# Fitting a minibinder to polynucleotide kinase

This site on polynucleotide kinase poses a mixed chemical problem: a nonpolar stretch of loop lies among charged and polar side chains. A binder must cover the greasy part while compensating any polar groups it takes away from water.

Target sequence: MSERGWIGVDLDGTLAYYDKYRGPTHIGKPILIMVKRVQRWLTEGRDVRIFTARVAESSPEKVRAIEAWCHEHLGQVLPITCIKDRHCVQIFDDKAIQVRKNSGRLVLDTKDTH

Starting binder, 71 residues: SNRRYAAVVDELEREARRHLSGVYREFLLRQAAYFREGEISLKQLKAVLRQVARRNPGFEKAYRRIIKRLR

The two are predicted to dock like this:
């Protein structure tokens, strides 16, 4: 059996539209292409976790809001973390720039820029 | 109310503390608490248990025992 690790998916700007802070529990509308992508991984049995700064400090209200959002828009709740451990195998985040493994070279997609 | 399941939820919480750690322990304990309060359905709790067991082999034996008691 293959131990595939977990996929971290950011919330604001990646799974949910984000333009500005609107309070500690407000989460934007789902970004459908990412939601469908996550739903496919979940169907395949992947360990998908919400990887978000929103839980960097303990806040039950923030956790409940994220869980409710996931239930409504993904069809199930997911584990939530702000900590990257050695079993994280991939991260999806609007602020990230991919670095090609062992090269120092950046992966830049000029087709998605204007 | 989900009071008829109190004993099995007690066992679920004990097994979660025994066999899980980190984000999955916290996740399952939270869902168990929601279930006690009637905030999620039996169907939702069972789905969470399956999800946790799929990712945590050390919990599989407990899952098999507990899921039978949630019928």

Every structure and outcome here is a computed view of the interface, not a laboratory measurement.

At the start, binder helix 2 lies against the target's nonpolar Val77, Leu78 and Pro79 and reaches its Arg64 and Glu67. Binder helix 3 meets target His71, Val77 and Asp47. Each round mutates the template, meaning the best binder so far.

## Around the nonpolar loop and its polar borders

Round 1. If binder valine 48 were mutated to phenylalanine, would binding suffer?

Result: Yes, binding is predicted to suffer, and the template stays. Val48, on helix 3, only grazes target Val77. With phenylalanine the binder cannot be placed reliably, perhaps because the ring needs more room than this position offers.

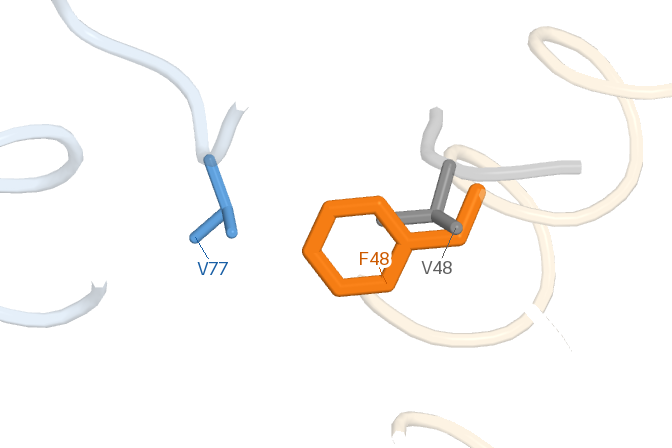
Valine 48 to phenylalanine beside target Val77, with the old side chain gray, the new one orange and target residues blue. Each close-up shows one of several predicted models, with close polar atoms joined by dashes; the text counts only contacts that most of the models share.

Round 2. Would mutating glutamine 31 to tyrosine and tyrosine 34 to asparagine make binding worse or better?

Result: Far worse, by prediction, so neither is kept. Both original helix 2 residues hydrogen-bond to target Glu67, and Tyr34 also rests against target Arg64. The variant has no dependable modelled position. Both replacements can donate hydrogen bonds, but their altered reach may not suit Glu67.

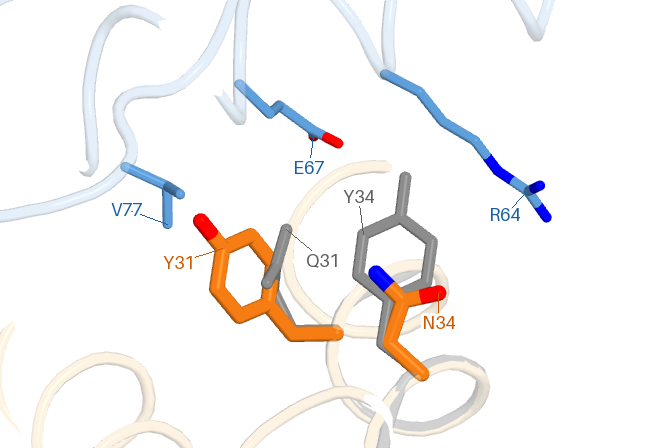
Glutamine 31 to tyrosine and tyrosine 34 to asparagine, overlaid on the earlier pose, with target Arg64, Glu67 and Val77.

Round 3. Would weaker binding be expected after mutating valine 23 to glycine and tyrosine 24 to aspartate?

Result: Yes, weaker binding is predicted, and the template stands. On helix 2, Val23 touches target Arg49 and Pro79, while Tyr24 lies against target Pro79 and Asp47, hydrogen-bonding to the latter. No clear complex emerges for the variant. Glycine removes nonpolar surface and may loosen the helix, though this round cannot separate the mutations.

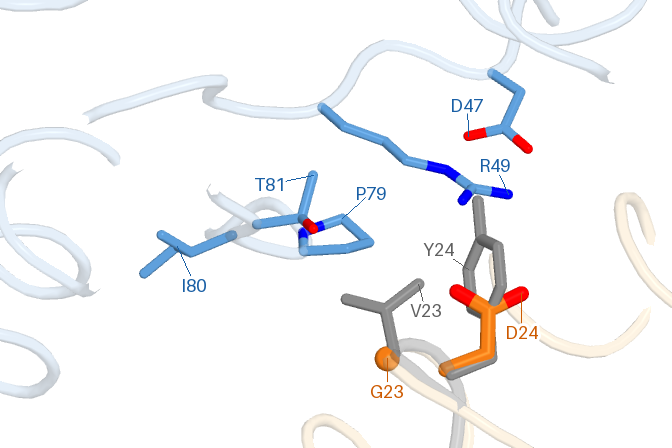
Valine 23 to glycine and tyrosine 24 to aspartate, overlaid on the earlier pose, near target Asp47, Arg49 and Pro79.

Round 4. Would a variant with valine 23 to isoleucine and phenylalanine 27 to methionine outcompete the template?

Result: Yes, it is predicted to, and it becomes the template. Ile23 keeps valine's contacts with target Arg49 and Pro79 and adds Ile80. Met27, a turn along helix 2, covers target Val77, Leu78 and Pro79 as phenylalanine does. Binder Gln31 and Val48 now settle against target Val77, and binder Arg55 hydrogen-bonds to the target's Gly45 backbone. Isoleucine's extra carbon, methionine's flexibility or both may allow a closer fit.

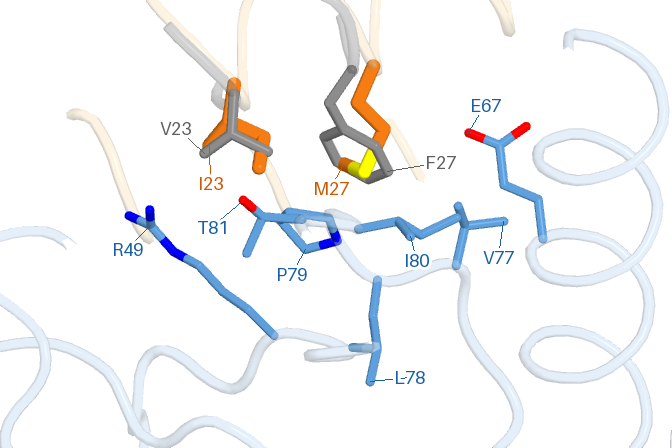
Valine 23 to isoleucine and phenylalanine 27 to methionine, near target Arg49, Val77, Leu78, Pro79 and Ile80.

## Helix 3 and positions on helix 1

Round 5. Is the glutamine 51 to asparagine version a better binder than the template?

Result: Yes, it is the better binder in the prediction and is carried forward. On helix 3, Gln51 hydrogen-bonds to the backbone of target Val77. Asn51 instead touches and hydrogen-bonds to target Gln76, a partner that may suit the shorter amide. Binder Arg55 moves its hydrogen bond from the target backbone at Gly45 to that at Arg46 and loses its close packing with Asp47.

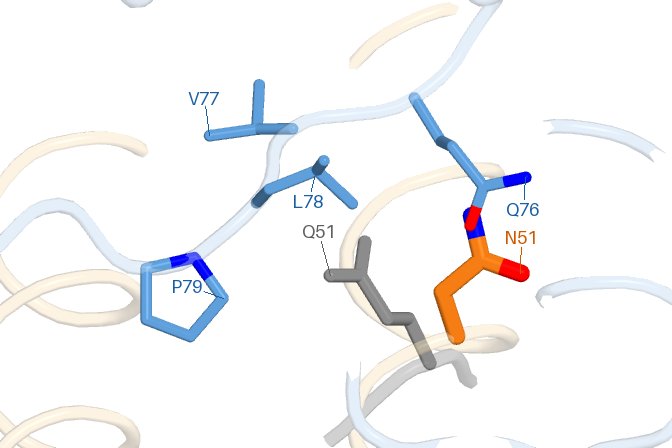
Glutamine 51 to asparagine, with target Gln76, Val77, Leu78 and Pro79.

Round 6. If alanine 16 were mutated to isoleucine and valine 48 to alanine, would binding suffer?

Result: No, predicted binding improves, and both mutations join the template. Position 16, on helix 1, has no lasting target contact either way, and Ala48 only brushes target Val77, where valine sits snugly. Binder Arg54 gains hydrogen bonds to the target backbone at Leu42 and Thr43, while Arg55 loses its bond to target Arg46. Helix 3 may be settling differently, through either mutation.

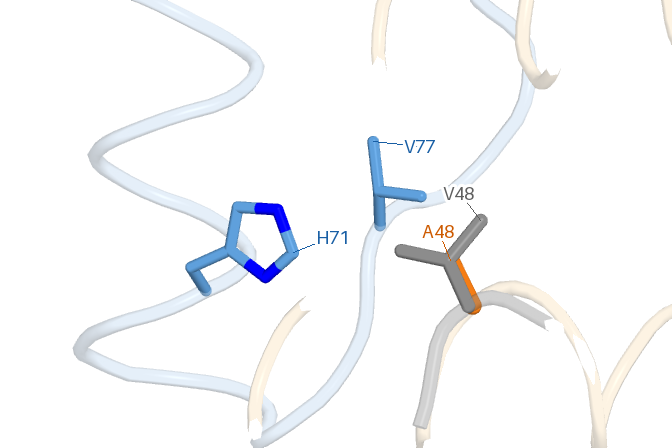
Valine 48 to alanine, with target His71 and Val77.

Round 7. Hypothetically, would alanine 7 to arginine make binding worse or better?

Result: Neither; computed binding is about the same, so Ala7 stays. Neither side chain engages the target steadily from helix 1. Binder Arg54 loses its hydrogen bond to target Thr43, apparently at little cost.

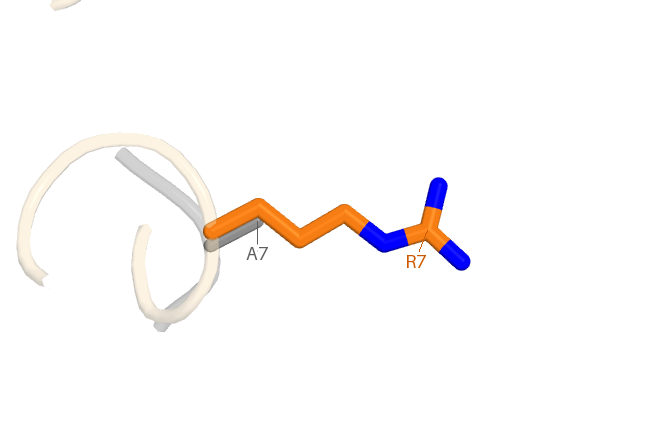
Alanine 7 to arginine, with no target residue near enough to draw.

## Facing target His71

Round 8. Would weaker binding be expected from glutamine 31 to aspartate together with glutamine 44 to methionine?

Result: Yes, much weaker binding is predicted, and both are dropped. In the template, Gln31 hydrogen-bonds to target Glu67 and His71 and touches Val77, while Gln44, on helix 3, leans on target His71. The variant finds no convincing placement. Aspartate lacks glutamine's hydrogen-bond donor and may repel Glu67, although methionine could also contribute.

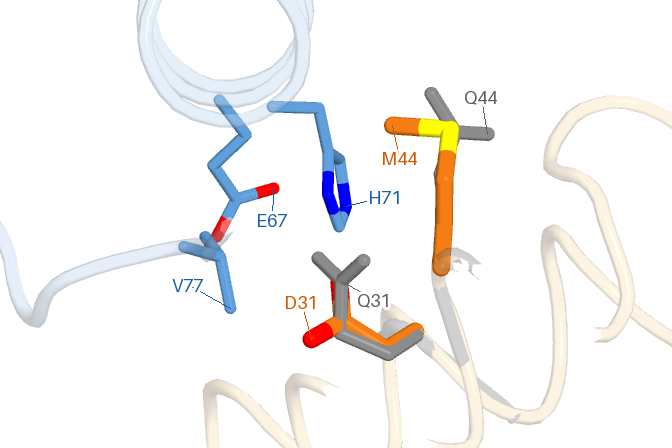
Glutamine 31 to aspartate and glutamine 44 to methionine, overlaid on the earlier pose, with target Glu67, His71 and Val77.

Round 9. Would a variant with isoleucine 40 to tyrosine and glutamine 44 to threonine outcompete the template?

Result: No, it is predicted to lose heavily and is set aside. Ile40, in a binder loop, skims target His71, which Gln44 contacts more fully. The new contacts are uncertain. Tyrosine may crowd this corner, or short, branched threonine may fail to reach the histidine.

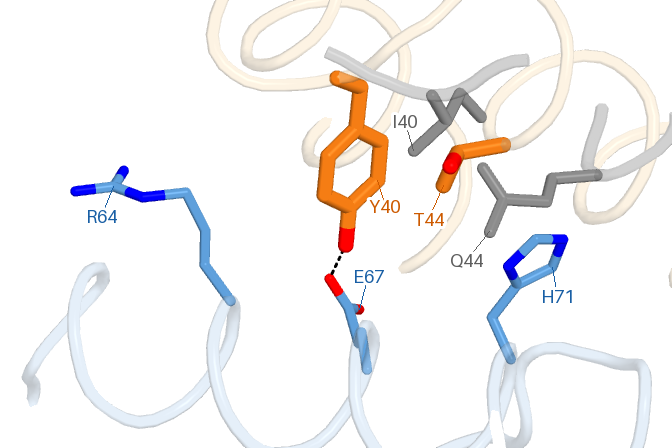
Isoleucine 40 to tyrosine and glutamine 44 to threonine, with target Arg64, Glu67 and His71.

## The charged borders

Round 10. Is the version with only tyrosine 24 to aspartate a better binder than the template?

Result: Yes, it is modelled as the better binder and becomes the template. Asp24 gives up tyrosine's hydrogen bond and packing with target Asp47 and scarcely reaches Pro79. Binder Asn51 also loses its packing against target Gln76. These contacts do not explain the gain. The outcome casts suspicion on glycine in round 3, although the template differs between the rounds.

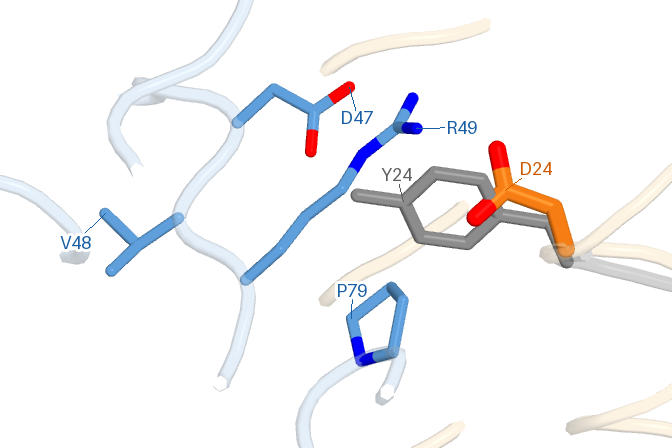
Tyrosine 24 to aspartate, near target Asp47, Arg49 and Pro79.

Round 11. If arginine 30 were mutated to glutamate and glutamate 39 to aspartate, would binding suffer?

Result: Yes, predicted binding suffers greatly, so the template holds. Arg30, on helix 2, touches target Val63 and forms a salt bridge with Glu67. Glu39, in the binder loop, holds target Arg64 through a salt bridge and a backbone hydrogen bond. The variant cannot be positioned with confidence. Glu30 probably repels target Glu67, and the shorter Asp39 may reach Arg64 poorly.

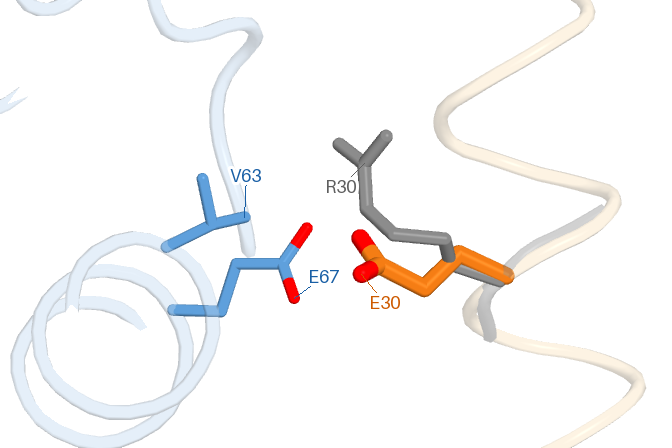
Arginine 30 to glutamate, overlaid on the earlier pose, with target Val63 and Glu67.

Round 12. Would glutamate 39 to glutamine plus glutamine 44 to arginine make binding worse or better?

Result: Far worse in the prediction, and neither is adopted. Gln39 lacks the charge that pairs Glu39 with target Arg64, while Arg44 puts a long cation where glutamine meets target His71. Either could explain why no reliable complex appears.

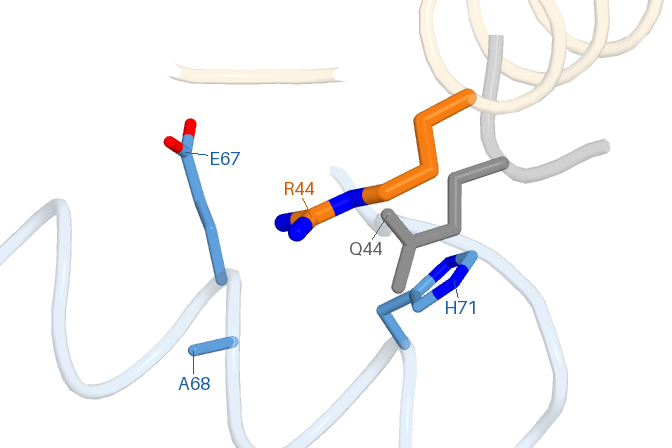
Glutamine 44 to arginine, with target Glu67, Ala68 and His71.

## Across target Val77, Leu78 and Pro79

Round 13. Would weaker binding be expected with valine 8 to isoleucine and methionine 27 to phenylalanine?

Result: Yes, far weaker binding is predicted, and the template is unchanged. Val8, on helix 1, has no regular target partner, whereas Met27 spans target Val77, Leu78 and Pro79. The variant's placement is unresolved. Phenylalanine fits the starting design, so if it is responsible, the intervening mutations may have made its rigid ring harder to accommodate.

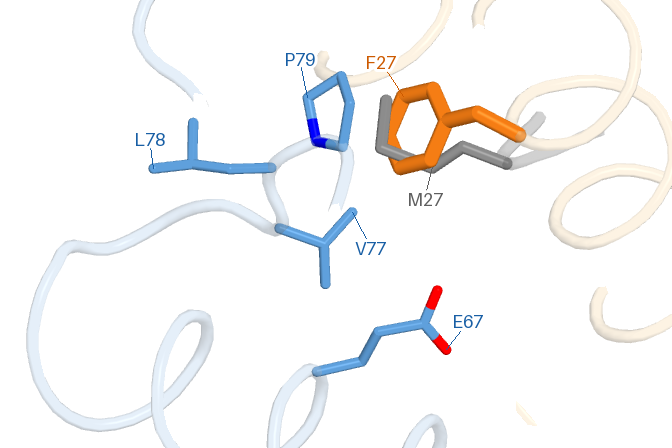
Methionine 27 to phenylalanine, with target Glu67, Val77, Leu78 and Pro79.

Round 14. Would a variant with methionine 27 to leucine and tyrosine 34 to leucine outcompete the template?

Result: No, it is expected to lose by a wide margin and is discarded. Its contacts cannot be assigned reliably. Branched Leu27 may follow the target's nonpolar loop less well than methionine. Leu34 cannot replace tyrosine's hydrogen bond to target Glu67 and offers Arg64 no flat ring. Either loss could matter.

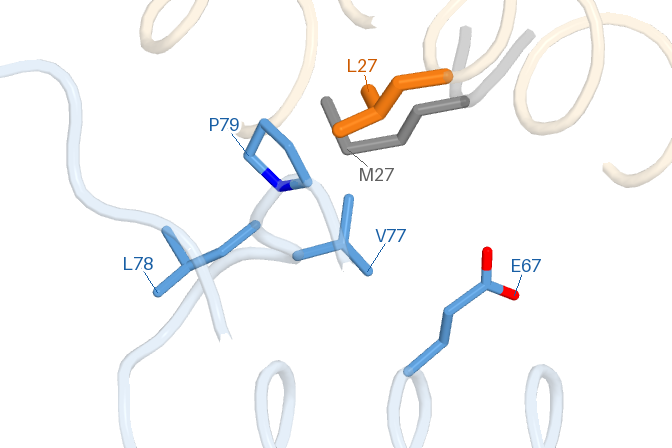
Methionine 27 to leucine, with target Glu67, Val77, Leu78 and Pro79.

Round 15. Is the version with methionine 27 to phenylalanine and glutamate 60 to arginine a better binder than the template?

Result: No, it is predicted to be much poorer and is not kept. Glu60, on helix 4, makes no consistent target contact, while Met27 covers the nonpolar loop. Again no trustworthy arrangement emerges. Phe27 is shared with round 13, making it the likelier cause, though neither round isolates it.

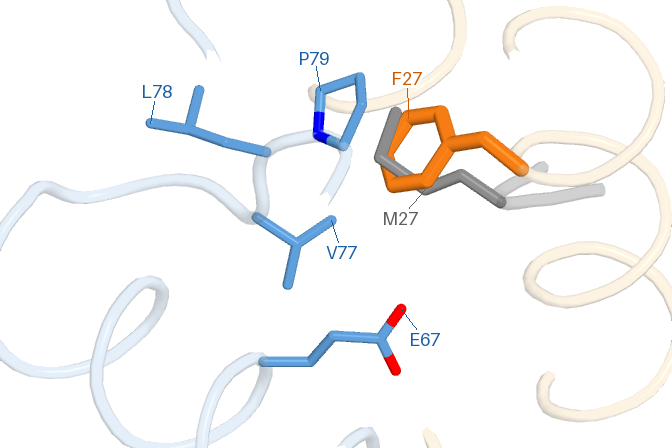
Methionine 27 to phenylalanine beside target Glu67, Val77, Leu78 and Pro79.

Round 16. If methionine 27 were mutated to tryptophan, would binding suffer?

Result: Yes, computed binding suffers severely, and Met27 stays. This mutation alone turns a defined fit on target Val77, Leu78 and Pro79 into an uncertain one. Tryptophan is also hydrophobic, so its bulk and rigidity are the probable trouble.

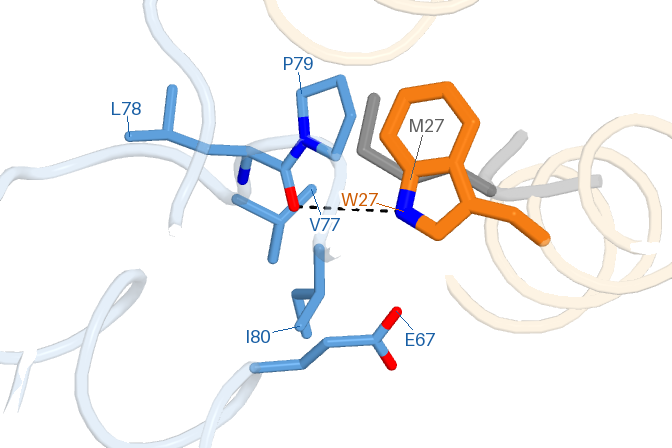
Methionine 27 to tryptophan, near target Val77, Leu78, Pro79 and Ile80.

## Helix 3 opposite target Val77 and Asp47

Round 17. Hypothetically, would alanine 48 to leucine and arginine 55 to leucine make binding worse or better?

Result: Far worse, as modelled, so the template remains. Ala48 lightly touches target Val77, and Arg55 lies against target Asp47 in a salt bridge. The variant has no well-defined position. Leu55 cannot pair with that charge, and Leu48 may crowd the interface, as suspected for phenylalanine in round 1.

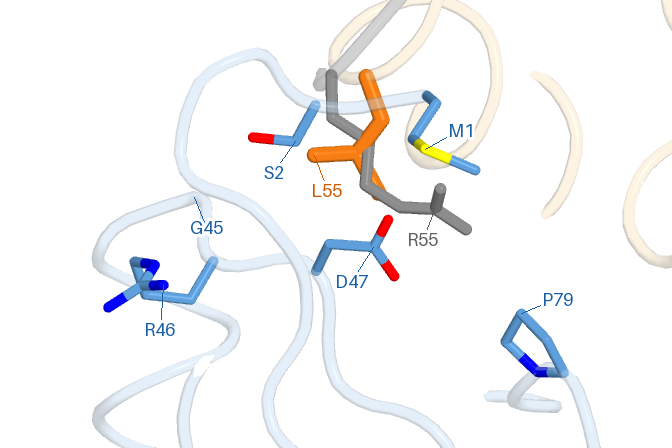
Arginine 55 to leucine, near target Gly45, Arg46, Asp47 and Pro79.

## What this target wants from a binder

The best design is the template from round 10, predicted to bind far better than the start. It carries valine 23 to isoleucine, phenylalanine 27 to methionine, glutamine 51 to asparagine, alanine 16 to isoleucine, valine 48 to alanine and tyrosine 24 to aspartate.

Final sequence: SNRRYAAVVDELEREIRRHLSGIDREMLLRQAAYFREGEISLKQLKAALRNVARRNPGFEKAYRRIIKRLR

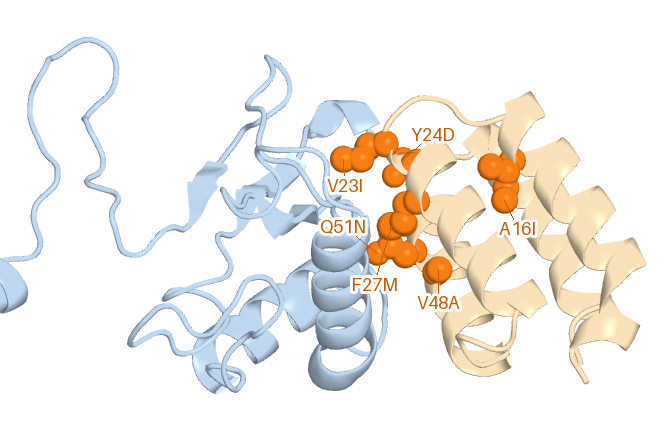
The whole final complex, with the target pale blue, the binder pale orange and side chains that differ from the start as orange spheres.

The predictions favor a nonpolar center of moderate bulk, with flexible binder Met27 across target Val77, Leu78 and Pro79, and binder Ile23 against Pro79. Nearby they favor a small residue at binder position 48, and aspartate over tyrosine at 24, despite its slight contact.

Around that center, they favor matched polar partners. Target Glu67 takes a positive charge from binder Arg30 and hydrogen bonds from Gln31 and Tyr34. Target Arg64 pairs with acidic binder Glu39, and target His71 meets binder Gln31 and Gln44. On helix 3, Ala47 and the short amide Asn51 meet target Gln76, Arg54 reaches the backbone of target Leu42, and Arg55 pairs with target Asp47.

The predictions disfavor tryptophan at binder position 27 and phenylalanine at 48, each tested alone. With less certainty about the individual cause, they also disfavor phenylalanine or leucine in place of Met27, glycine at 23, acids facing target Glu67, and replacements that disturb the polar side chains at binder positions 34, 39, 44 and 55.